A glutamate on one of the target's β-strands sits at the middle of this binding site, with a nanobody loop drawn up against it. The target is a DNA polymerase III beta sliding clamp C-terminal domain-containing protein from Actinomycetota, and the sequence here may be just one domain of it. Every structure and binding effect below is computed, and none is measured.

The target sequence: MLFSRLIEGQFPSWRQLVPESFEHEVRLPREELVEVARRISQLAQRNAPLRFAFSEGELTVAAETPEVGDASEALPAPYSGEPLEIAFNPQFLIEGLESVDGDELAVKLSSPLRPGLLQPVGREDFSYLVMPIRLNV

The starting nanobody: QVQLVESGGGLVQAGGSLRLSCAASGITIKYLPMAWYRQDPGKQRALVARILIFGSTNYDDSVKGRFTISRDNAKNTVHLQMNSLKPEDTAVYYCNAEDIERDVDYWGQGTQVTVSS

Folding the sequences together gives this model.
Amino acid sequence: MLFSRLIEGQFPSWRQLVPESFEHEVRLPREELVEVARRISQLAQRNAPLRFAFSEGELTVAAETPEVGDASEALPAPYSGEPLEIAFNPQFLIEGLESVDGDELAVKLSSPLRPGLLQPVGREDFSYLVMPIRLNV
Amino acid sequence: QVQLVESGGGLVQAGGSLRLSCAASGITIKYLPMAWYRQDPGKQRALVARILIFGSTNYDDSVKGRFTISRDNAKNTVHLQMNSLKPEDTAVYYCNAEDIERDVDYWGQGTQVTVSS
Repeated sequence: MLFSRLIEGQFPSWRQLVPESFEHEVRLPREELVEVARRISQLAQRNAPLRFAFSEGELTVAAETPEVGDASEALPAPYSGEPLEIAFNPQFLIEGLESVDGDELAVKLSSPLRPGLLQPVGREDFSYLVMPIRLNV
Repeated sequence: QVQLVESGGGLVQAGGSLRLSCAASGITIKYLPMAWYRQDPGKQRALVARILIFGSTNYDDSVKGRFTISRDNAKNTVHLQMNSLKPEDTAVYYCNAEDIERDVDYWGQGTQVTVSS
């Protein structure tokens, strides 16, 4: 979304930032994911990254809380393969999730340091680019 | 300078247990994938267990249910709890830290694990 909306009247090379292919495409219920992300973000320490952990059949969304431990919530996800962990800015991620129309969205990912895409399922005429946060800096 | 120092290896009878430890210095492991590899003579190192930054784990099939990788970020250490050991677990075990941001891996010196019948 941020890159898509910034590109409407401008022409930065955001398409050159998008991977040519994605190793993973996970179709998720959009409204449920928005609600999980909001709940976790509301419990989170200020500016805590929103952490996505994919494992076989599941997505866990988590963030550090101001107290001891993490807030986390899991939802079913049609993910297969090796575990994948990616961190996002919660405000940008939630904005992106809310900007995609439809009941279901495609979450396209390749690696923890590469951009991902959010798209309505069955449509490729709208894309929201989601940038991961680097934690090892 | 970055160092990974393994300890806890040794000789143990089949069915026994060992706990390997890897102490890191010169880097903070909290934000790094950590792993244990094994090496048999004349072979390439093979993944045994990996733990990702958020705690997701991955194990070689031959050790699932017997080995457990864990990390203690406060002590900057990683552990491999090895239970129900078999003679085929005999190998040199190496601690690994993957720095994907710098495209560099760090390795320890290795610790010998020998499981006798």

Numbering runs sequentially along each chain, without an antibody scheme. The glutamate is target Glu85, and binder residues 53 to 56, in CDR2, form backbone hydrogen bonds with it. CDR1 reaches target Glu64, Leu135 and Asn136, while CDR3 meets target Leu113 and Arg134. Each variant is compared with the parent, meaning the best design so far. Substitutions are always in the binder.

We begin in CDR3 with Glu101Met. The glutamate packs against target Leu113 and Arg134 and forms a salt bridge with the arginine. The substitution is predicted to be very harmful, and the nanobody has no reliable placement on the target. Methionine has comparable length but no charge, so the missing salt bridge is a likely cause.

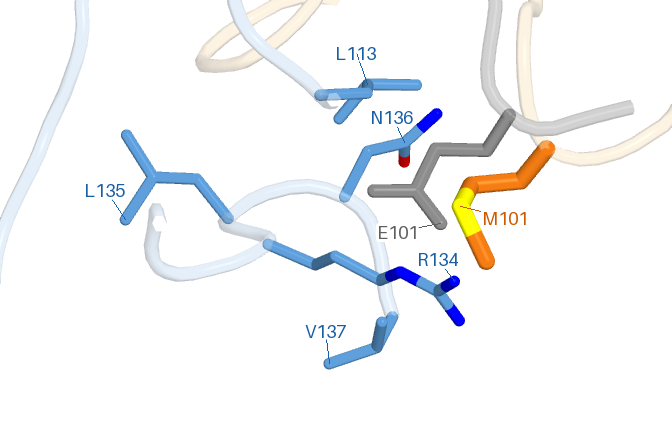
Glu101Met overlaid on the parent's pose near target Leu113 and Arg134, with the old side chain gray, the new one orange and target residues blue. Throughout, dashed lines are the polar contacts of just the one model drawn; the text goes by what most predictions agree on, which may be fewer bonds.

Asp99Tyr, in the same loop, replaces a residue that only grazes target Asn136. It too is predicted to be very harmful, leaving the binding mode uncertain. So light a contact doesn't explain the loss, though the aspartate may help shape CDR3 in a way a bulky ring cannot.

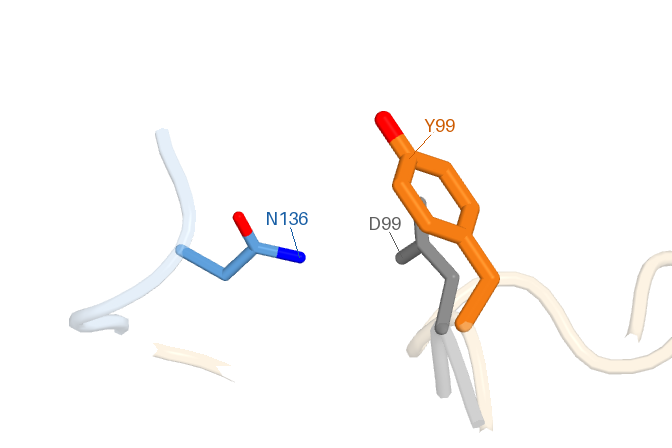
Asp99Tyr overlaid on the parent's pose beside target Asn136.

Ser56Tyr and Thr57Asp come together in CDR2. Ser56 rests against target Glu85 and hydrogen-bonds to it through both backbone and side chain, while Thr57 brushes target Pro83. The pair is predicted to do serious harm, and no dependable complex emerges. Tyrosine may be too large for the serine's place, or the aspartate may be repelled by the target's nearby glutamates. This variant can't separate the two.

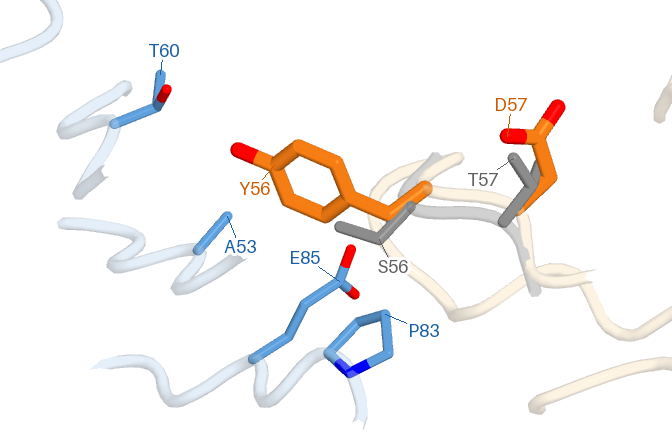
Ser56Tyr and Thr57Asp overlaid on the parent's pose near target Pro83 and Glu85.

Another variant combines Lys30Arg in CDR1 with Phe54Leu in CDR2. Lys30 forms a salt bridge with target Glu64. Phe54 lies against target Arg51, Phe52, Glu85, Ile86, Ala87 and Leu135, and its backbone bonds to Glu85. Although both substitutions are conservative, together they are predicted to be very harmful, and the docking becomes doubtful. Leucine may cover that broad patch less well than a flat ring, but the arginine could share the blame.

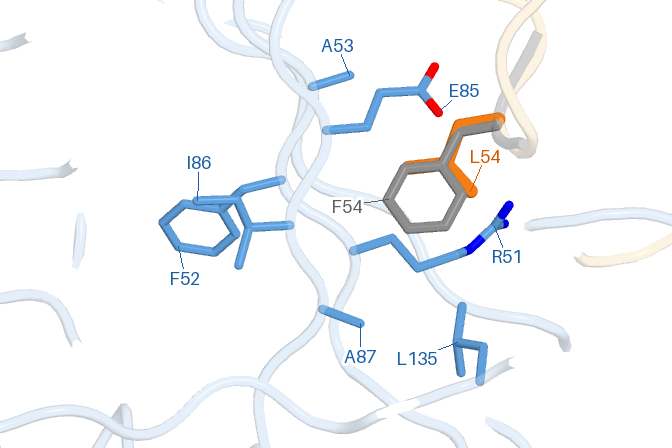
Phe54Leu overlaid on the parent's pose among target Arg51, Phe52, Glu85, Ile86, Ala87 and Leu135.

Leu52Asn alters a CDR2 residue that packs against target Pro83 and Glu85. The prediction is one of severe harm, with no trustworthy pose. Asparagine is close to leucine in size but polar, which suggests that the proline ring and the stem of the glutamate want a hydrophobic neighbor.

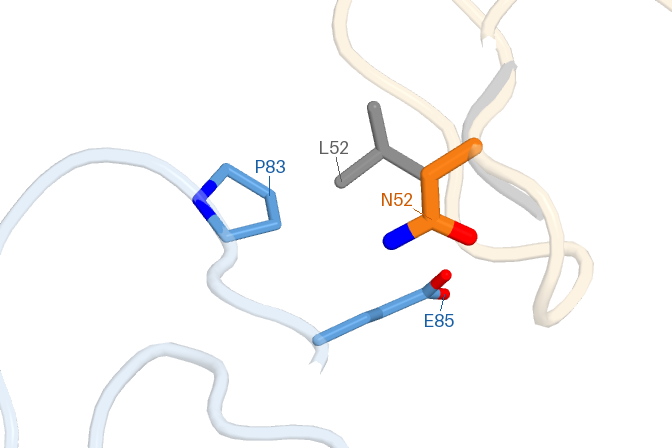
Leu52Asn overlaid on the parent's pose next to target Pro83 and Glu85.

Tyr31Gly removes a whole CDR1 side chain, one that leans on target Leu135 and Asn136. This is predicted to be harmless, about level with the parent, which stays in place. The glycine keeps only a faint touch on Asn136, and binder Glu101 stops packing on target Leu113. The ring apparently contributes little overall, despite its place in the interface.

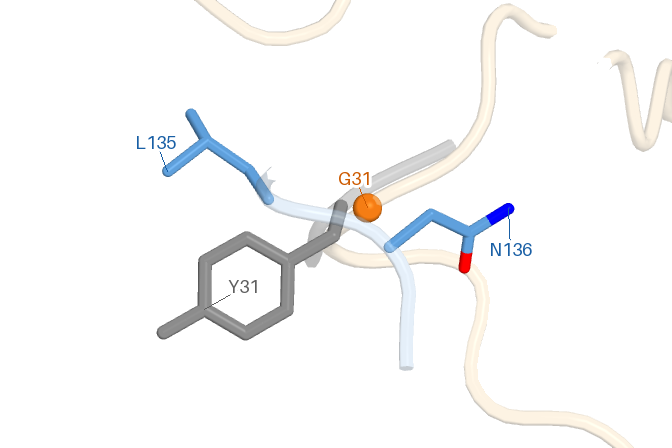
Tyr31Gly beside target Leu135 and Asn136.

Leu32Asp is paired with Ile53Leu. Leu32, in CDR1, packs against target Asn136, and Ile53, in CDR2, makes a backbone hydrogen bond to target Glu85. The combination is predicted to be highly harmful and gives no convincing bound arrangement. A charge in place of a hydrophobic side chain could unsettle CDR1, and moving the branch point at position 53 could disturb CDR2. Either might be responsible.

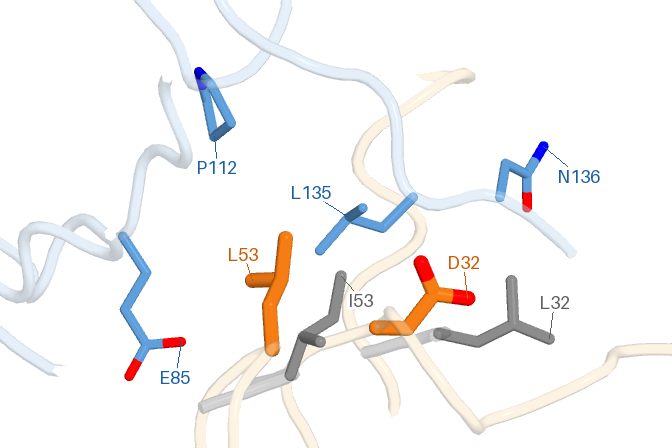
Ile53Leu and Leu32Asp near target Glu85, Pro112, Leu135 and Asn136.

Ile53Asn and Phe54Glu change neighbors whose backbones both bond to target Glu85, with Phe54 also covering the patch between target Arg51 and Leu135. Heavy harm is predicted, and the nanobody's position is left unresolved. A glutamate might in principle pair with Arg51, but it also brings negative charge close to Glu85. The pair strips hydrophobic surface from the loop as well, and the effects can't be told apart.

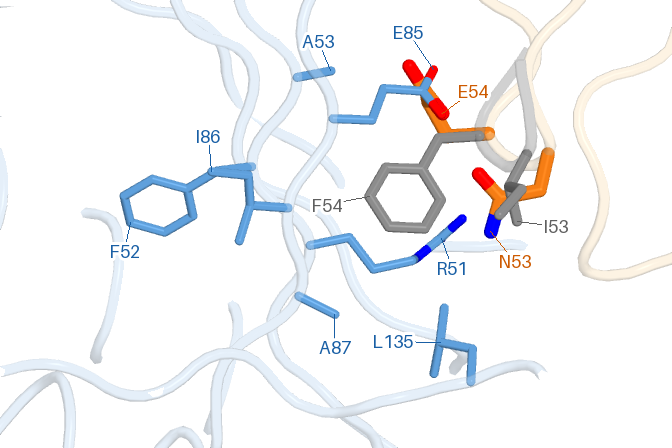
Phe54Glu and Ile53Asn overlaid on the parent's pose near target Arg51, Glu85 and Leu135.

Asp99Asn returns to the CDR3 aspartate that grazes target Asn136, keeping its shape and removing its charge. It is predicted to be very harmful, again without a reliable pose. Since asparagine and tyrosine both fare badly, bulk can't be the whole story. The carboxylate itself probably matters, although the contacts don't show how.

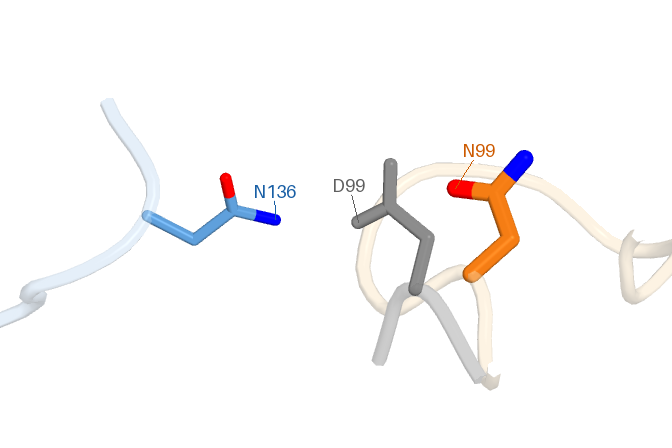
Asp99Asn overlaid on the parent's pose beside target Asn136.

With Glu101Pro, proline replaces the residue that packs on target Leu113 and pairs with target Arg134. This substitution is predicted to be deeply harmful, and no clear binding mode survives. Proline constrains the backbone, but it also shares methionine's lack of charge, so the salt bridge remains the simplest explanation for both.

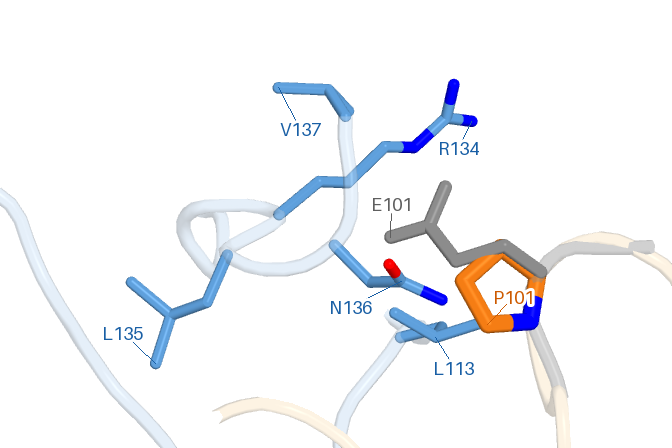
Glu101Pro overlaid on the parent's pose near target Leu113 and Arg134.

Gly55Asp and Glu101Asp touch both CDR2 and CDR3. The backbone of Gly55 bonds to target Glu85, and Glu101 is the partner of target Arg134. Together they are predicted to be very harmful, with the complex poorly defined. Asp101 keeps the charge but may be too short to reach, while Asp55 puts an acid near Glu85 and gives up glycine's backbone freedom. We therefore can't say whether aspartate alone would serve at 101.

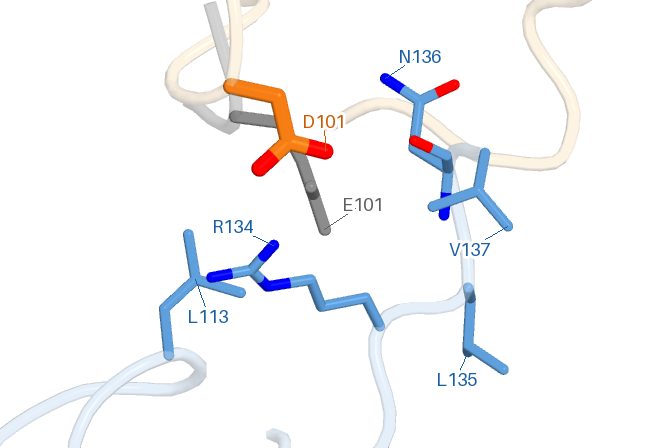
Glu101Asp overlaid on the parent's pose near target Leu113 and Arg134.

Asn58Ser shortens a CDR2 residue that hydrogen-bonds to target Glu82. It is predicted to be helpful, and this variant becomes the parent. Serine keeps the bond to Glu82 and also packs against target Pro83. The smaller side chain may let this end of the loop settle closer to the target.

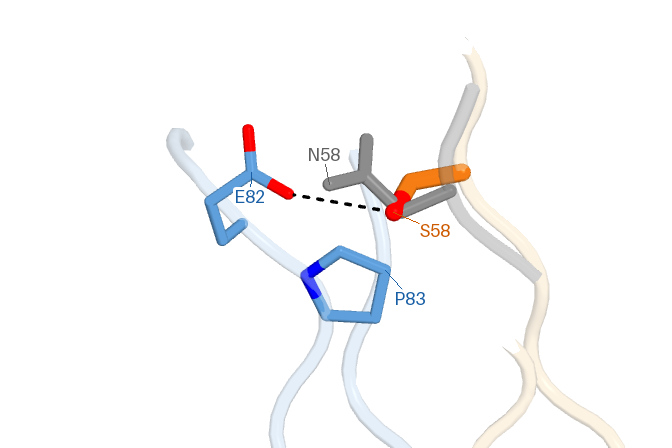
Asn58Ser next to target Glu82 and Pro83.

On that new parent, Ile53Thr changes a residue whose contact is its backbone bond to target Glu85. The predicted effect is strongly harmful, and the nanobody can't be placed with any certainty. Threonine can make the same backbone bond, so the contacts offer no direct explanation. Its smaller, more polar side chain may give the loop less support in this setting.

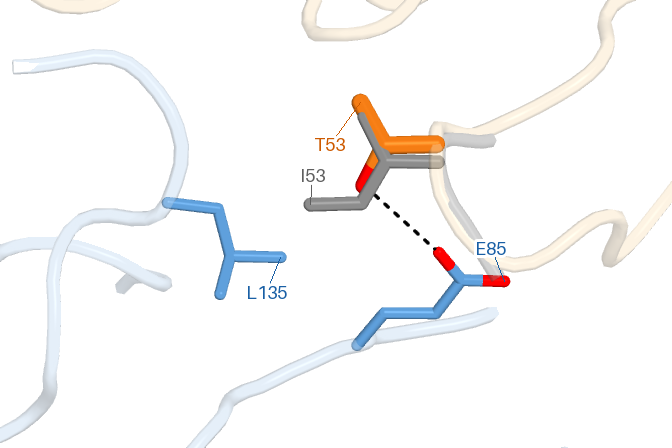
Ile53Thr near target Glu85 and Leu135.

The next variant makes Ile53Thr again, this time with Pro33Tyr in CDR1. Pro33 has no steady contact with the target, and Ile53 has its backbone bond to target Glu85. This pair is predicted to be very helpful, and both substitutions pass into the parent.

Thr53 keeps the backbone bond, and Tyr33 lightly touches target Glu85 and Pro112. Elsewhere, binder Lys30 regains its salt bridge with target Glu64, binder Asp99 hydrogen-bonds to target Asn136, and binder Glu101 gains a backbone hydrogen bond with target Arg134. Because Ile53Thr alone is predicted to be harmful, Pro33Tyr makes the difference here, though it is never tried without the threonine. Its own contacts are slight, so it may work by reshaping CDR1 or bracing the neighboring loops.

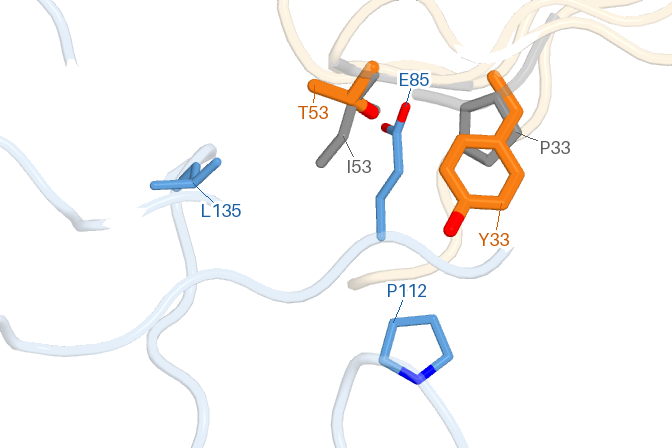
Ile53Thr and Pro33Tyr near target Glu85, Pro112 and Leu135.

Tyr33Arg exchanges the ring that skims target Glu85 and Pro112 for a positive side chain. It is predicted to be harmful, so tyrosine stays. The arginine only brushes Pro112 and forms no salt bridge with Glu85. A rigid ring may fill this space better than a flexible chain, even one with a complementary charge.

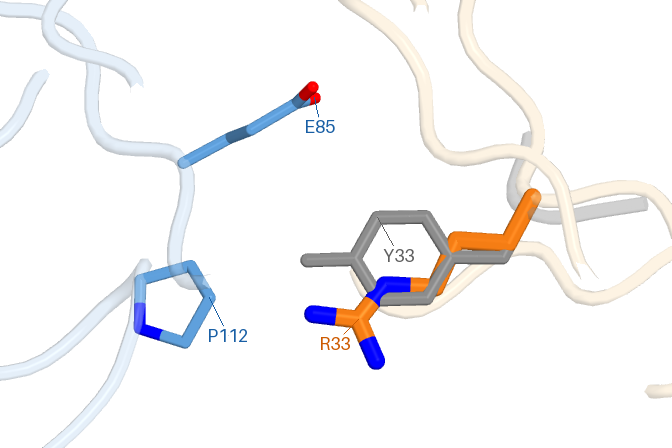
Tyr33Arg near target Glu85 and Pro112.

Thr53Trp puts a much larger side chain on a residue that meets target Glu85 through its backbone. The substitution is predicted to be helpful and is carried forward. Tryptophan keeps that bond and packs against target Pro112 and Leu135, a hydrophobic surface that plausibly accounts for the gain.

The rest of the interface adjusts. Binder Glu101 recovers its salt bridge with target Arg134, although binder Arg102 now brings a like charge close to that arginine. Binder Phe54 stops packing on target Ile86 and Ala87, and Glu101 comes away from target Leu113.

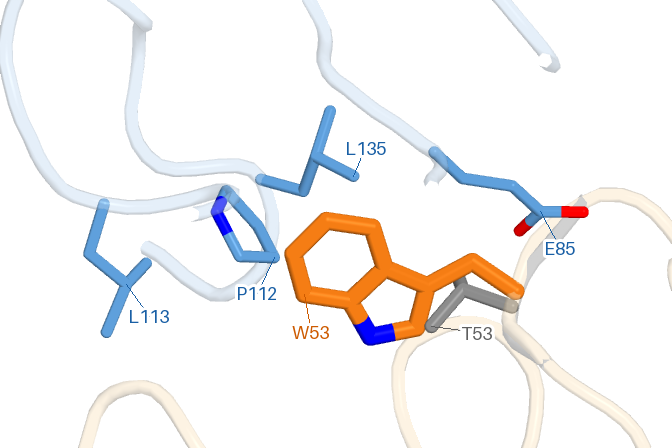
Thr53Trp among target Glu85, Pro112, Leu113 and Leu135.

Trp53Phe trims the aromatic side chain that spans target Pro112 and Leu135. Here the prediction is harmful, and the parent keeps its tryptophan. Phenylalanine holds on to Leu135 and the backbone bond to Glu85, but it no longer packs on Pro112. The salt bridge from binder Glu101 to target Arg134 disappears, as does the close approach of binder Arg102. The indole's extra reach seems to matter, perhaps for seating CDR3 too.

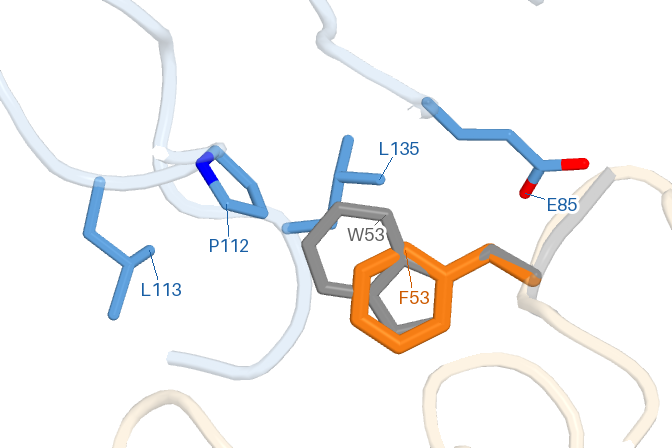
Trp53Phe among target Glu85, Pro112, Leu113 and Leu135.

Phe54Tyr adds a hydroxyl to the ring that now packs on target Arg51, Glu85 and Leu135, with its backbone bonded to Glu85. This is predicted to be very harmful, and phenylalanine remains. Tyrosine keeps all of those contacts. Elsewhere, binder Ser56 loses its packing on target Pro83, binder Glu101 returns to target Leu113, and binder Arg102 moves away from target Arg134. These shifts hardly explain so large a loss, though the hydroxyl may be awkward to accommodate in a snug spot.

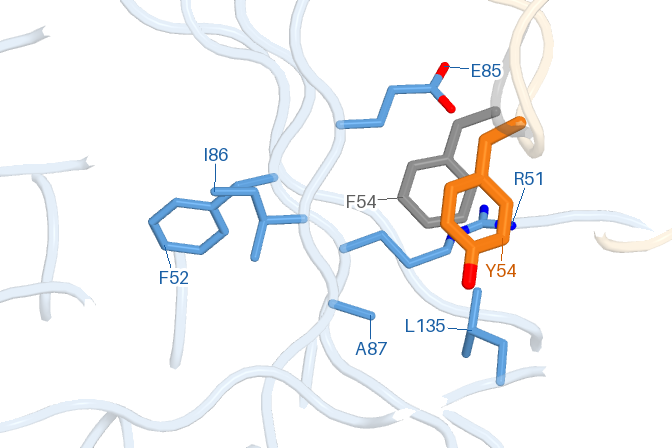
Phe54Tyr among target Arg51, Phe52, Glu85, Ile86, Ala87 and Leu135.

The best design overall is the variant that introduced Trp53. Relative to the start it carries Pro33Tyr, Ile53Trp and Asn58Ser, and it is predicted to bind far better, with a confidently modelled interface.

Its sequence: QVQLVESGGGLVQAGGSLRLSCAASGITIKYLYMAWYRQDPGKQRALVARILWFGSTSYDDSVKGRFTISRDNAKNTVHLQMNSLKPEDTAVYYCNAEDIERDVDYWGQGTQVTVSS

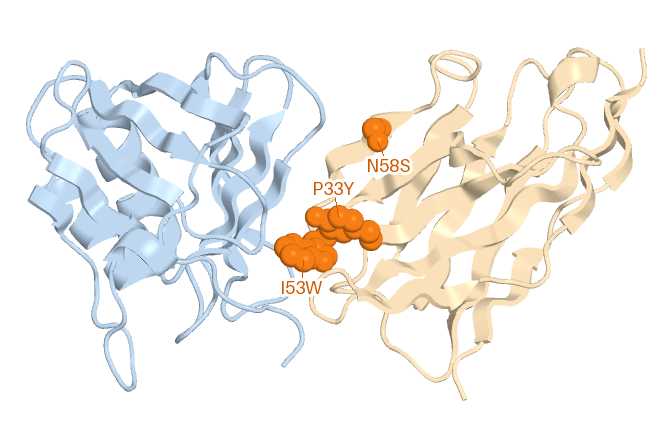
The whole final complex, with the target pale blue, the binder pale orange and the side chains that differ from the start as orange spheres.

For this target, the predictions favor a CDR2 whose backbone at positions 53 to 56 bonds to target Glu85, with hydrophobic side chains around it. Leu52 rests on target Pro83 and Glu85, a large aromatic at 53 reaches target Pro112 and Leu135, and phenylalanine at 54 lies against target Arg51 and Leu135. Small residues at 55 and 56 are the safer choice, although each was changed only as part of a pair. Serine is preferred over asparagine at 58 and tyrosine over proline or arginine at 33, even though neither makes a firm contact in the final model.

In CDR3, the predictions favor keeping both acids. Asp99 hydrogen-bonds to target Asn136, and Glu101 pairs with target Arg134 while bonding to the backbone of Leu135 and Asn136. Beside them, Ile100 packs on target Pro112 and Leu113, and Arg102 holds Asn136. In CDR1, Lys30 pairs with target Glu64, while the ring at 31 looks dispensable, at least in the starting design. The changes to avoid are neutral residues at 99 or 101, asparagine at 52, a hydroxyl on the ring at 54, and threonine at 53 while position 33 is still proline.